Scientist: The binder covers a largely helical, hydrophobic surface with polar edges on an HTH arsR-type domain-containing protein from Maritalea.

The target sequence is: MLSREQIEDAASLAHAFSSTTRMQILLELLQGERCVEELSKLTEYNAANCSQHLQLLRRLKIVRAFRRGHSNFYCLEHTEHVRSVLCALSQQSEV

The starting minibinder, 84 residues long, is: MSKKELLSIFSKYIQFLEAYIKGIEKGESFEEIRAKMKELFEKEAGKLSESVKKHFKKILELPDEELKALMEKLFKALVDFGKQ

The two are predicted to dock like this:
């Protein structure tokens, strides 16, 4: 039986994956590290929206930020785990 | 099917899972949880193709144990995400 903490952690992770915008960001980060400008171009969302989503993902430790040159870049904290969640979803989405 | 439509399907499954996890935490009956999933689906059904709508209508009418098993499979993927 899962603890209350484990249930709360899973609910937070579910929330992270519950947005089409955030999933689009995660898919792009599977391809490599990106700055906010690149993500904005790739996802159809302005930089402010992308930043809001990235901060949520950062707070949940799904992504991390680092500085390269004059820009902040983001990458996945746990790349294979993101891939695993998307794989599980893909298996259920046959239409 | 477009990449964006596929990701919206993924996010819908996760929304159902979120309702499931939160419902268990609150002690809701599975009947109450399923009703919330149906509400979440109906809210955005107009954006979905007919085949995708048929898919989710079929999923939401599964027997309790089958729908629970599906939710538990997705839940396990998220719990495994939290482990190292």
């Amino acid at each position: 039986m899962l603890s209350r903490e484990q249930i709360e952690d899973a609910a937070s992770l579910a929330h992270a994956f519950s947005s089409t915008t955030r999933m689009q960001i995660l898919l792009e980060l599977l391809q490599g590290e990106r700055c906010v400008e690149e993500l904005s171009k790739l996802t159809e969302y302005n930089a402010a929206n992308c930043s809001q989503h990235l901060q949520l993902l950062r707070r949940l430790k799904i992504v991390r930020a680092f500085r390269r040159g004059h820009s902040n870049f983001y990458c996945l904290e746990h790349t294979e785990h993101v891939r695993s969640v998307l794989c599980a979803l893909s298996q259920q989405s046959e239409v | 099917m477009s990449k964006k439509e596929l990701l919206s399907i993924f996010s819908k499954y996760i929304q159902f899972l979120e309702a499931y996890i939160k419902g268990i935490e609150k002690g809701e009956s599975f009947e109450e949880i399923r009703a919330k999933m149906k509400e979440l689906f109906e809210k955005e059904a107009g954006k979905l193709s007919e085949s995708v709508k048929k898919h989710f209508k079929k999923i939401l009418e599964l027997p309790d144990e089958e729908l629970k098993a599906l939710m538990e499979k997705l839940f396990k993927a998220l719990v495994d995400f939290g482990k190292q």

How do they meet?

Colleague: Mainly through binder helices 1 and 4, which lie across target residues including Leu13, Ala14, Phe17, Met23, Val85 and Leu89. Every structure and binding effect we discuss is computed, not measured. Each variant edits the best binder so far, which we call the parent sequence.

Scientist: Take F10I, L70Y and A77N. Binder Phe10 rests against target Met23, Leu86, Leu89 and Ser90, Leu70 meets target Gln92, and Ala77 grazes target Val85 and Ala88. Does predicted binding go down?

Colleague: Yes, sharply. No reliable bound arrangement emerges. Losing the ring may leave a gap, but the three edits cannot be separated.

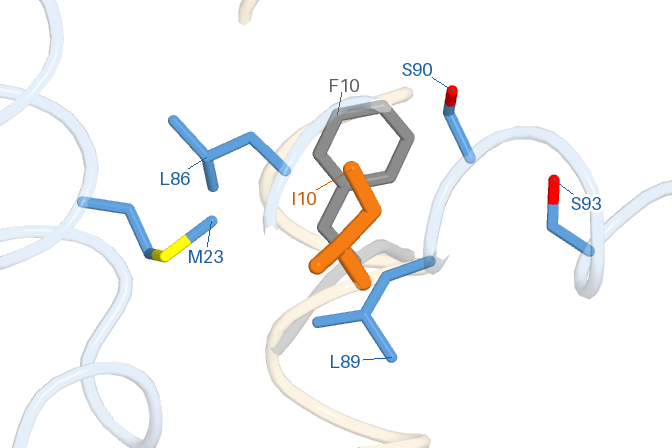
F10I is shown near target Met23, Leu86 and Leu89, with the old side chain gray, the new one orange and target residues blue. Throughout, dashed lines are the polar contacts of just the one model drawn; a bond that most other predictions lack is treated as absent in the text.

Scientist: Binder Leu78 sits against target Leu13, Ala14, Phe17 and Val85. Is L78F predicted to improve on the parent sequence?

Colleague: Yes, greatly, and it is carried forward. Phe78 keeps those contacts and adds target Ala10. The larger ring probably fills this hydrophobic pocket more completely.

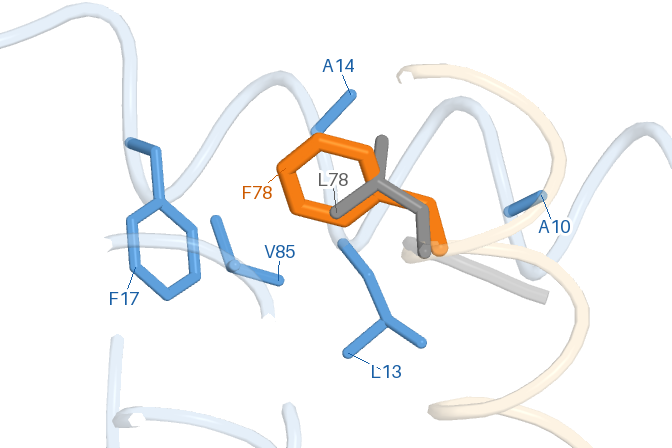
L78F is shown with target Ala10, Leu13, Ala14, Phe17 and Val85.

Scientist: Binder Phe78 occupies that pocket, while Leu17 only brushes target Ala14. With L17W and F78Y, does the modelled binder hold on differently?

Colleague: Yes, it loses hold badly, with no dependable placement. Burying tyrosine's hydroxyl may be costly, or tryptophan may crowd the interface.

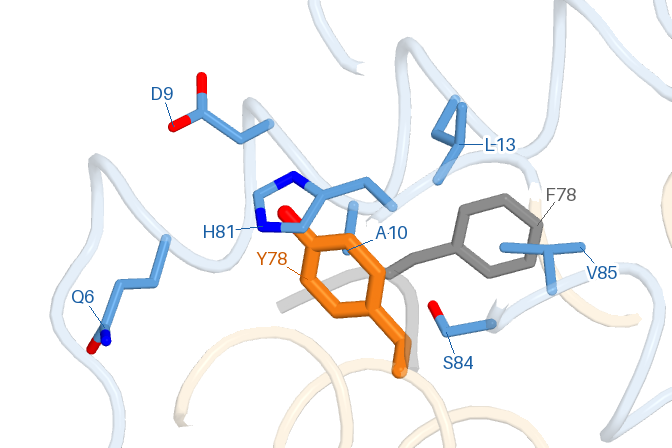
F78Y is shown with target Ala10, Leu13, His81 and Val85.

Scientist: Consider L70F, F75L and F81D. Binder Leu70 touches target Gln92, Phe75 covers target Ile7 and Ala10, and Phe81 contacts target Leu13, Phe17, Ile62, His78, His81 and Val82. Does computed binding fall?

Colleague: Yes, a long way. Phe70 stays on target Gln92, Leu75 shifts to target Leu2, and Asp81 has no lasting contact. A charge probably suits that mostly nonpolar patch poorly, though the other edits may contribute.

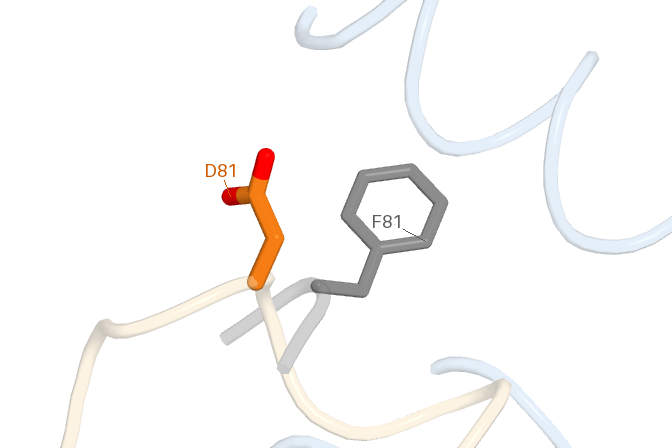
F81D is shown with the old binder laid onto the new pose and no target residue close enough to draw.

Scientist: Binder Leu6 skims target Ser93, and Phe75 lies on target Ile7 and Ala10. Is L6A with F75M an expected improvement?

Colleague: No, a step backward. Ala6 makes no steady contact, and Met75 moves to target Leu2. A flexible chain may replace the ring poorly, although trimming binder Leu6 could also matter.

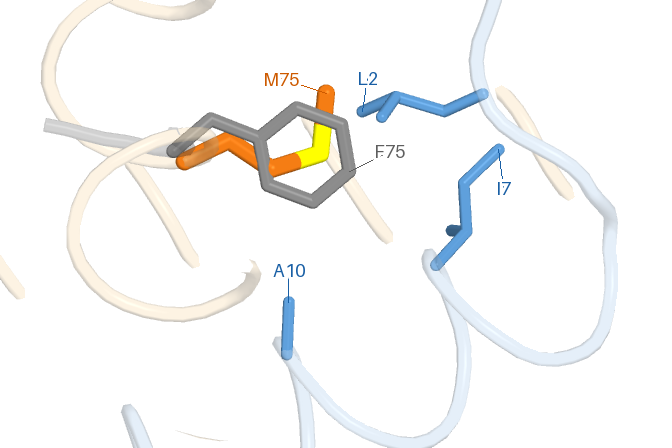
F75M is shown with target Leu2, Ile7 and Ala10.

Scientist: Binder Ser11 hydrogen-bonds to the backbone of target Ser18. Does S11A change the predicted hold?

Colleague: Not really, so the parent sequence stays. Ala11 touches target Ser19, and binder Gln15 now bonds to the target Ser18 backbone, perhaps compensating.

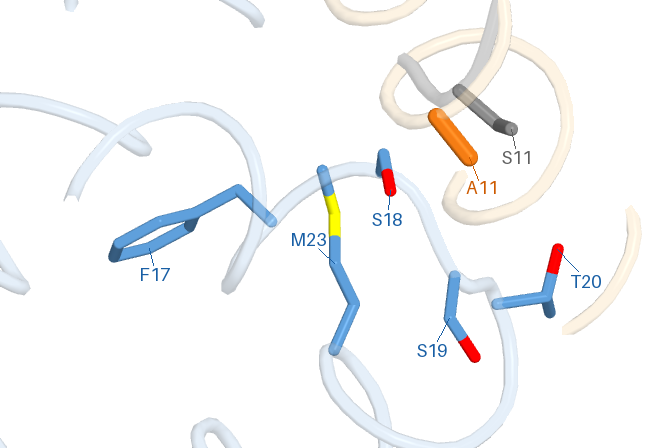
S11A is shown with target Ser18, Ser19 and Thr20.

Scientist: Take I9F, E18M and F81I. Binder Ile9 touches target Ser93, Glu18 hydrogen-bonds to target His15, and Phe81 fills the patch around target Leu13 and Phe17. Does predicted binding drop?

Colleague: Yes, steeply. Phe9 adds target Gln92, Met18 rests on target Ala14 and His15 without the hydrogen bond, and Ile81 keeps only target Leu13 and His81. Both the missing bond and the thinner packing could hurt.

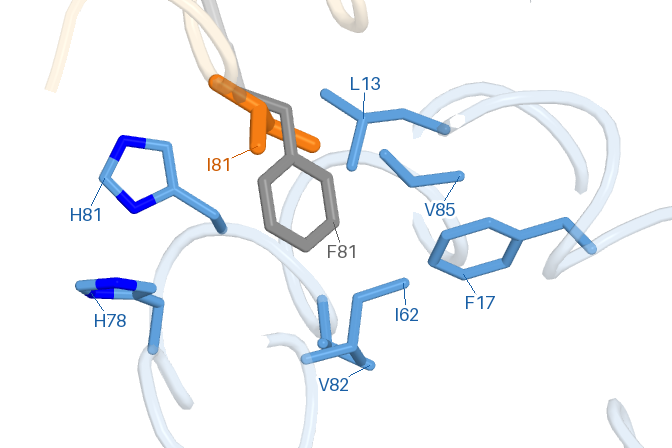
F81I is shown with target Leu13, Phe17, Ile62 and His81.

Scientist: Binder Phe10 nestles among target Met23, Leu86 and Leu89, while Gly82 hardly reaches target Leu13. Is F10I with G82D predicted to beat the parent sequence?

Colleague: No, it is a large step backward, without a convincing complex. Isoleucine branches near the backbone and may fit poorly, or aspartate may bring charge too near a nonpolar surface.

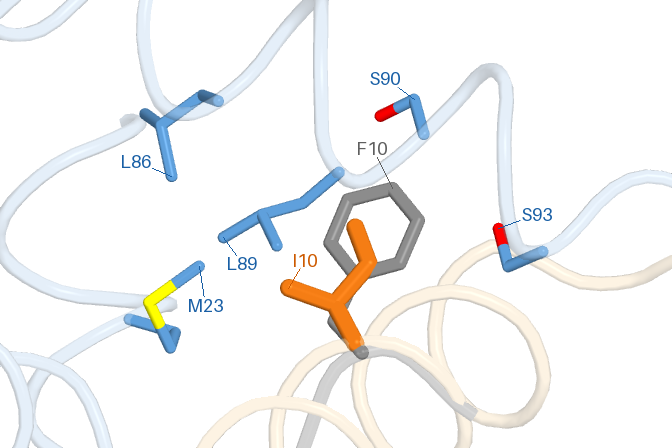
F10I is shown with target Met23, Leu86, Leu89 and Ser90.

Scientist: The binder's terminal Gln84 touches target His78. Does Q84L alter the modelled grip?

Colleague: Not really, and it is not kept. Leu84 reaches target His78 and His81, but extra contact at a presumably mobile chain end may be worth little.

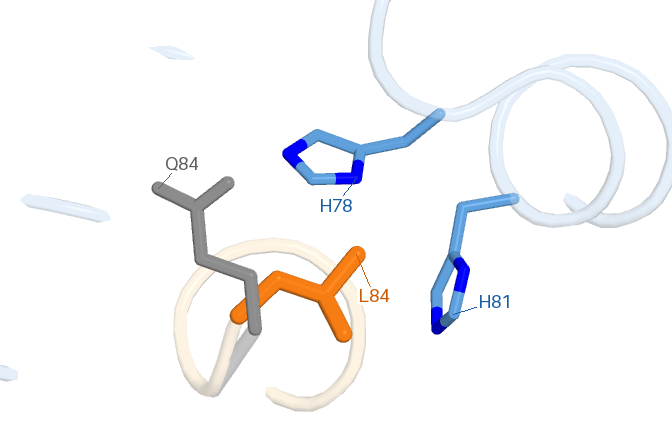
Q84L is shown with target His78 and His81.

Scientist: Binder Phe78 contacts target Ala10, Leu13, Ala14, Phe17 and Val85. After F78Q, does computed binding go down?

Colleague: Yes, severely, and the binder's position becomes uncertain. This edit stands alone, so it suggests that a polar amide cannot replace the ring in that greasy pocket.

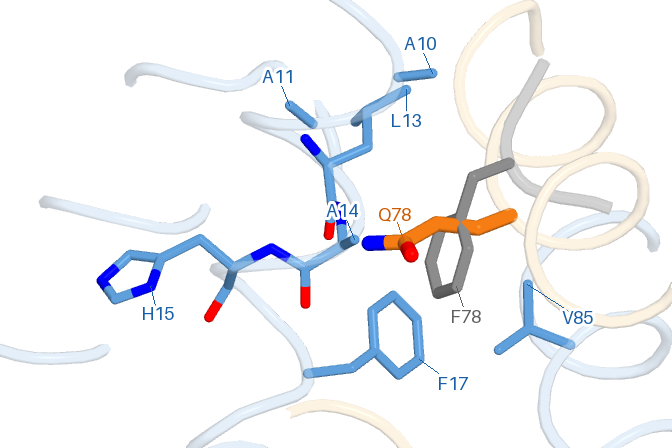
F78Q is shown laid onto the earlier design's pose, with target Ala10, Leu13, Ala14, Phe17 and Val85.

Scientist: Binder Leu74 lies on target Ala88 and Leu89, and Phe81 on the patch around target Leu13 and Phe17. Is L74I with F81L a predicted improvement?

Colleague: Yes, and both join the parent sequence. Ile74 keeps the same partners. Leu81 retains target Leu13, Phe17 and His81 and adds Val85, while giving up target Ile62, His78 and Val82. Helix 4 may settle more comfortably, but neither edit can take the credit alone.

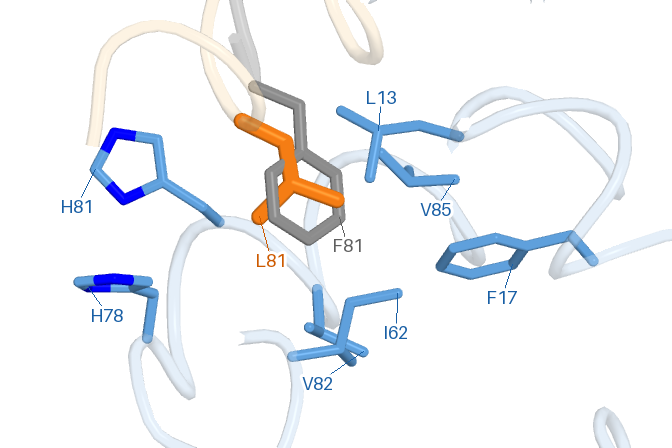
F81L is shown with target Leu13, Phe17, His81 and Val85.

Scientist: Consider K73Y, F75S and L81A. Binder Lys73 grazes target Gln91, Phe75 covers target Leu2, Ile7 and Ala10, and Leu81 has the contacts you just described. Is the expected hold any different?

Colleague: Yes, far weaker, with no trustworthy docking. Shrinking two hydrophobic side chains probably strips helix 4 of support, while the tyrosine's part is unclear.

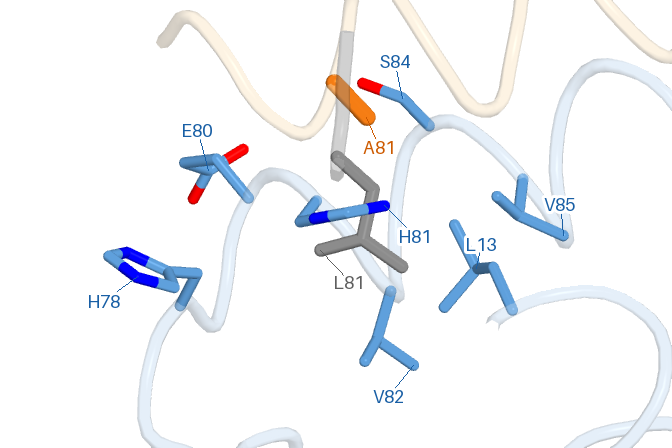
L81A is shown with target Leu13, His81 and Val85.

Scientist: Binder Glu25 has no regular partner, and Leu70 touches target Gln91. With E25K and L70F, does predicted binding decline?

Colleague: No, it stays level, and the parent sequence stands. Lys25 meets target Ile7 and forms a salt bridge with target Glu8, while Phe70 moves to target Gln92. These peripheral contacts may add little, or the edits may offset each other.

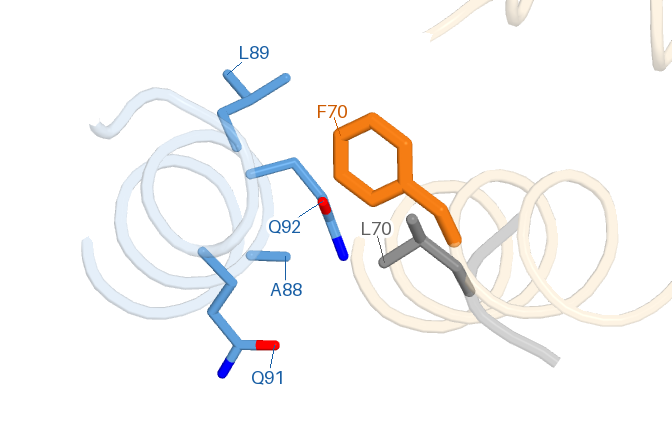
L70F is shown with target Ala88, Leu89, Gln91 and Gln92.

Scientist: In this parent sequence, Ser11 merely brushes target Met23. Is S11A a computed improvement here?

Colleague: No, roughly equal, so serine stays. Ala11 makes the same glancing contact, again suggesting that the hydroxyl is dispensable.

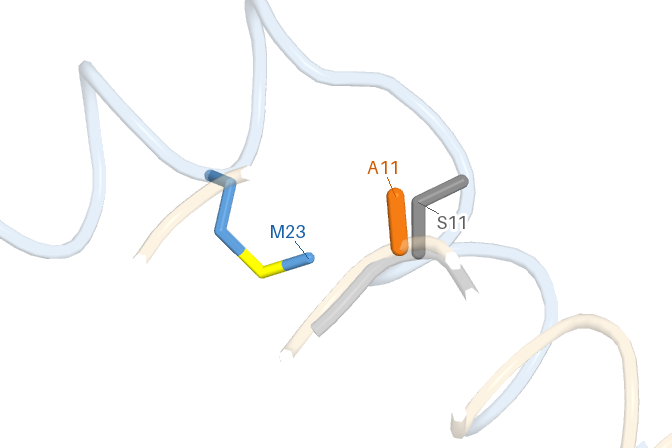
S11A is shown with target Met23.

Scientist: Binder Phe10 contacts target Met23, Leu27, Leu86, Leu89 and Ser90, and Val79 touches target Leu2. Do F10L and V79L change the modelled hold?

Colleague: Not really, and the pair is set aside. Leu10 keeps all but target Leu27, while Leu79 adds target Gln6 and Ala10. Leucine appears to do most of the ring's work at position 10, though V79L could mask a cost.

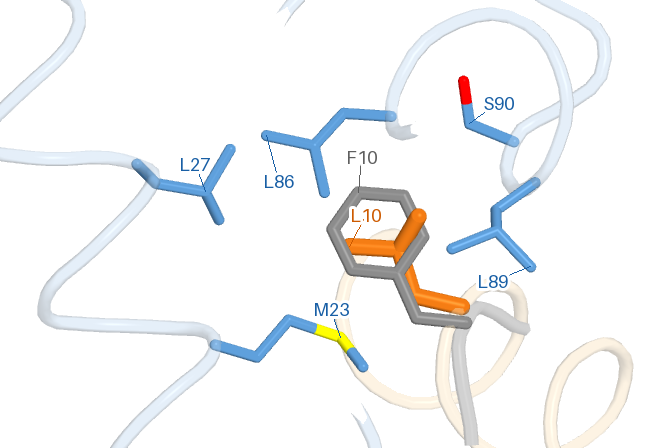
F10L is shown with target Met23, Leu27, Leu86 and Leu89.

Scientist: Take L7I, I74Y and F75A. Binder Leu7 touches target Met23 and Gln24, Ile74 meets target Ala88 and Leu89, and Phe75 covers target Leu2, Ile7 and Ala10. Does expected binding go down?

Colleague: Yes, heavily. Ile7 adds target Thr20 and Leu27, and Tyr74 hydrogen-bonds to the backbone of target Ala88, but Ala75 scarcely reaches the target. Losing that ring may outweigh the additions, though no edit is isolated.

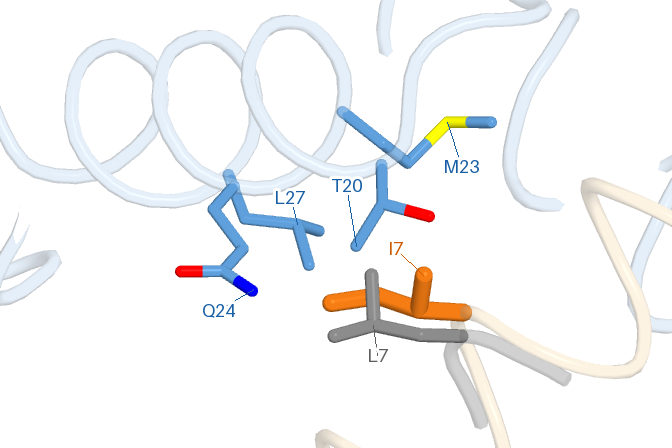
L7I is shown with target Thr20, Met23, Gln24 and Leu27.

Scientist: With binder Leu7 against target Met23 and Gln24, is L7H alone predicted to be an improvement?

Colleague: No, a step backward. His7 keeps both partners and adds target Thr20, while binder Ile74 loses target Leu89. The more polar ring is probably a poorer neighbour for the target's methionine.

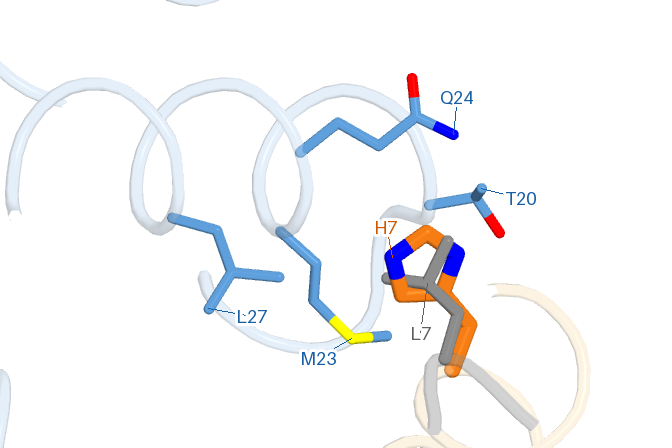
L7H is shown with target Thr20, Met23, Gln24 and Leu27.

Scientist: L7E replaces that same leucine, and Q84E replaces a glutamine touching target His78 and His81. Together, do they change the computed grip?

Colleague: Yes, it loosens greatly. Glu7 hydrogen-bonds to target Gln24 but leaves target Met23, and Glu84 keeps only target His78. The new bond probably cannot repay the lost hydrophobic contact, although either charge could hurt.

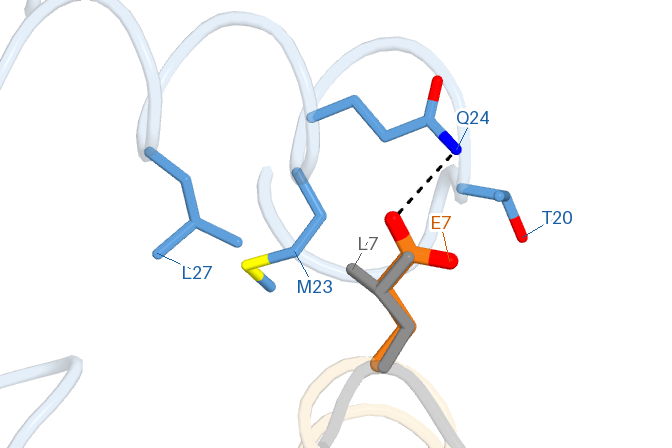
L7E is shown with target Thr20, Met23, Gln24 and Leu27.

Scientist: Consider F10L, I14A and E25K. Binder Phe10 fills the site around target Met23 and Leu89, Ile14 touches target Phe17, Ser18 and Leu89, and Glu25 lacks a steady partner. Does predicted binding fall?

Colleague: No, it rises instead, and all three are kept. Leu10 contacts target Met23, Leu89 and Ser90, binder Ala14 rests on target Phe17, and Lys25 forms a salt bridge with target Glu8. Binder Ser11 and Gln15 gain contacts with target Ser18, so the small alanine may let helix 1 sit closer. Its individual contribution remains unknown.

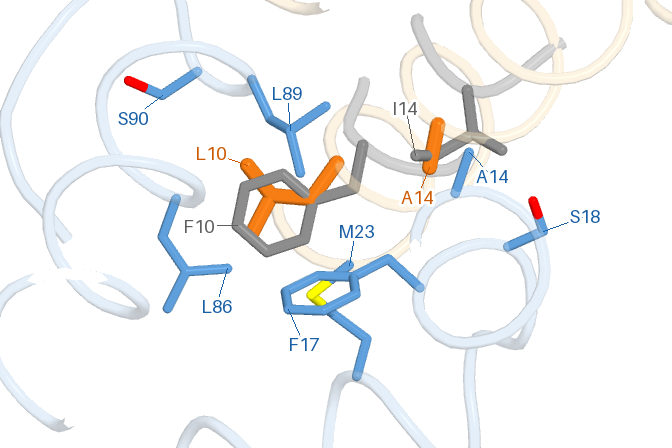
F10L and I14A are shown with target Phe17, Ser18, Met23 and Leu89.

Scientist: Which design comes out best overall?

Colleague: The one carrying F10L, I14A, E25K, L74I, L78F and F81L. It is predicted to bind far better than the start, with a confidently modelled interface.

Its sequence is: MSKKELLSILSKYAQFLEAYIKGIKKGESFEEIRAKMKELFEKEAGKLSESVKKHFKKILELPDEELKALMEKIFKAFVDLGKQ

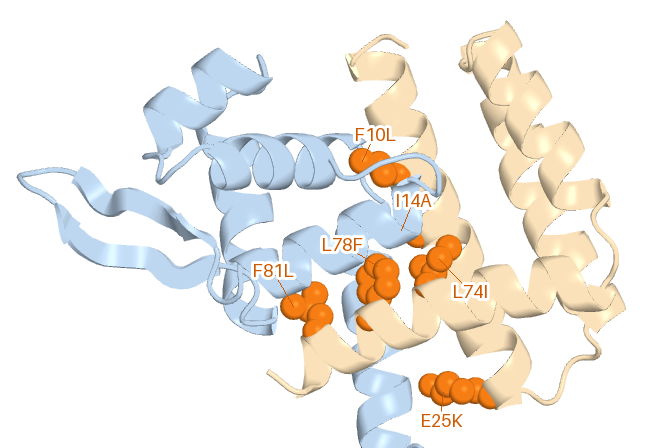
The whole final complex shows the target in pale blue, the binder in pale orange and the side chains that differ from the start as orange spheres.

Scientist: What does this target want from a binder?

Colleague: The predictions favor two helices with well-fitted hydrophobic faces. On helix 4, the clearest preference is phenylalanine at 78, against target Leu13, Ala14, Phe17 and Val85. Leucine does much less there, and glutamine fares badly. Binder Ile74 and Leu81 are favored as a pair. Phe75, over target Leu2 and Ala10, seems worth keeping, since every variant replacing it falls back, though always with other edits present.

On helix 1, they favor leucine at 7 beside target Met23, and the combination of binder Leu10, Ala14 and Lys25, the last facing target Glu8. Binder Glu18 retains its hydrogen bond to target His15. Position 11 accepts serine or alanine, and position 84 glutamine or leucine.

They argue against polar or charged side chains at binder positions 7, 78 and 81, and against isoleucine at 10 or 81 and alanine at 81, although only L7H and F78Q show such a cost in isolation. Extra contacts alone are a poor guide: the predictions favor side chains whose shape and polarity match the patch beneath them.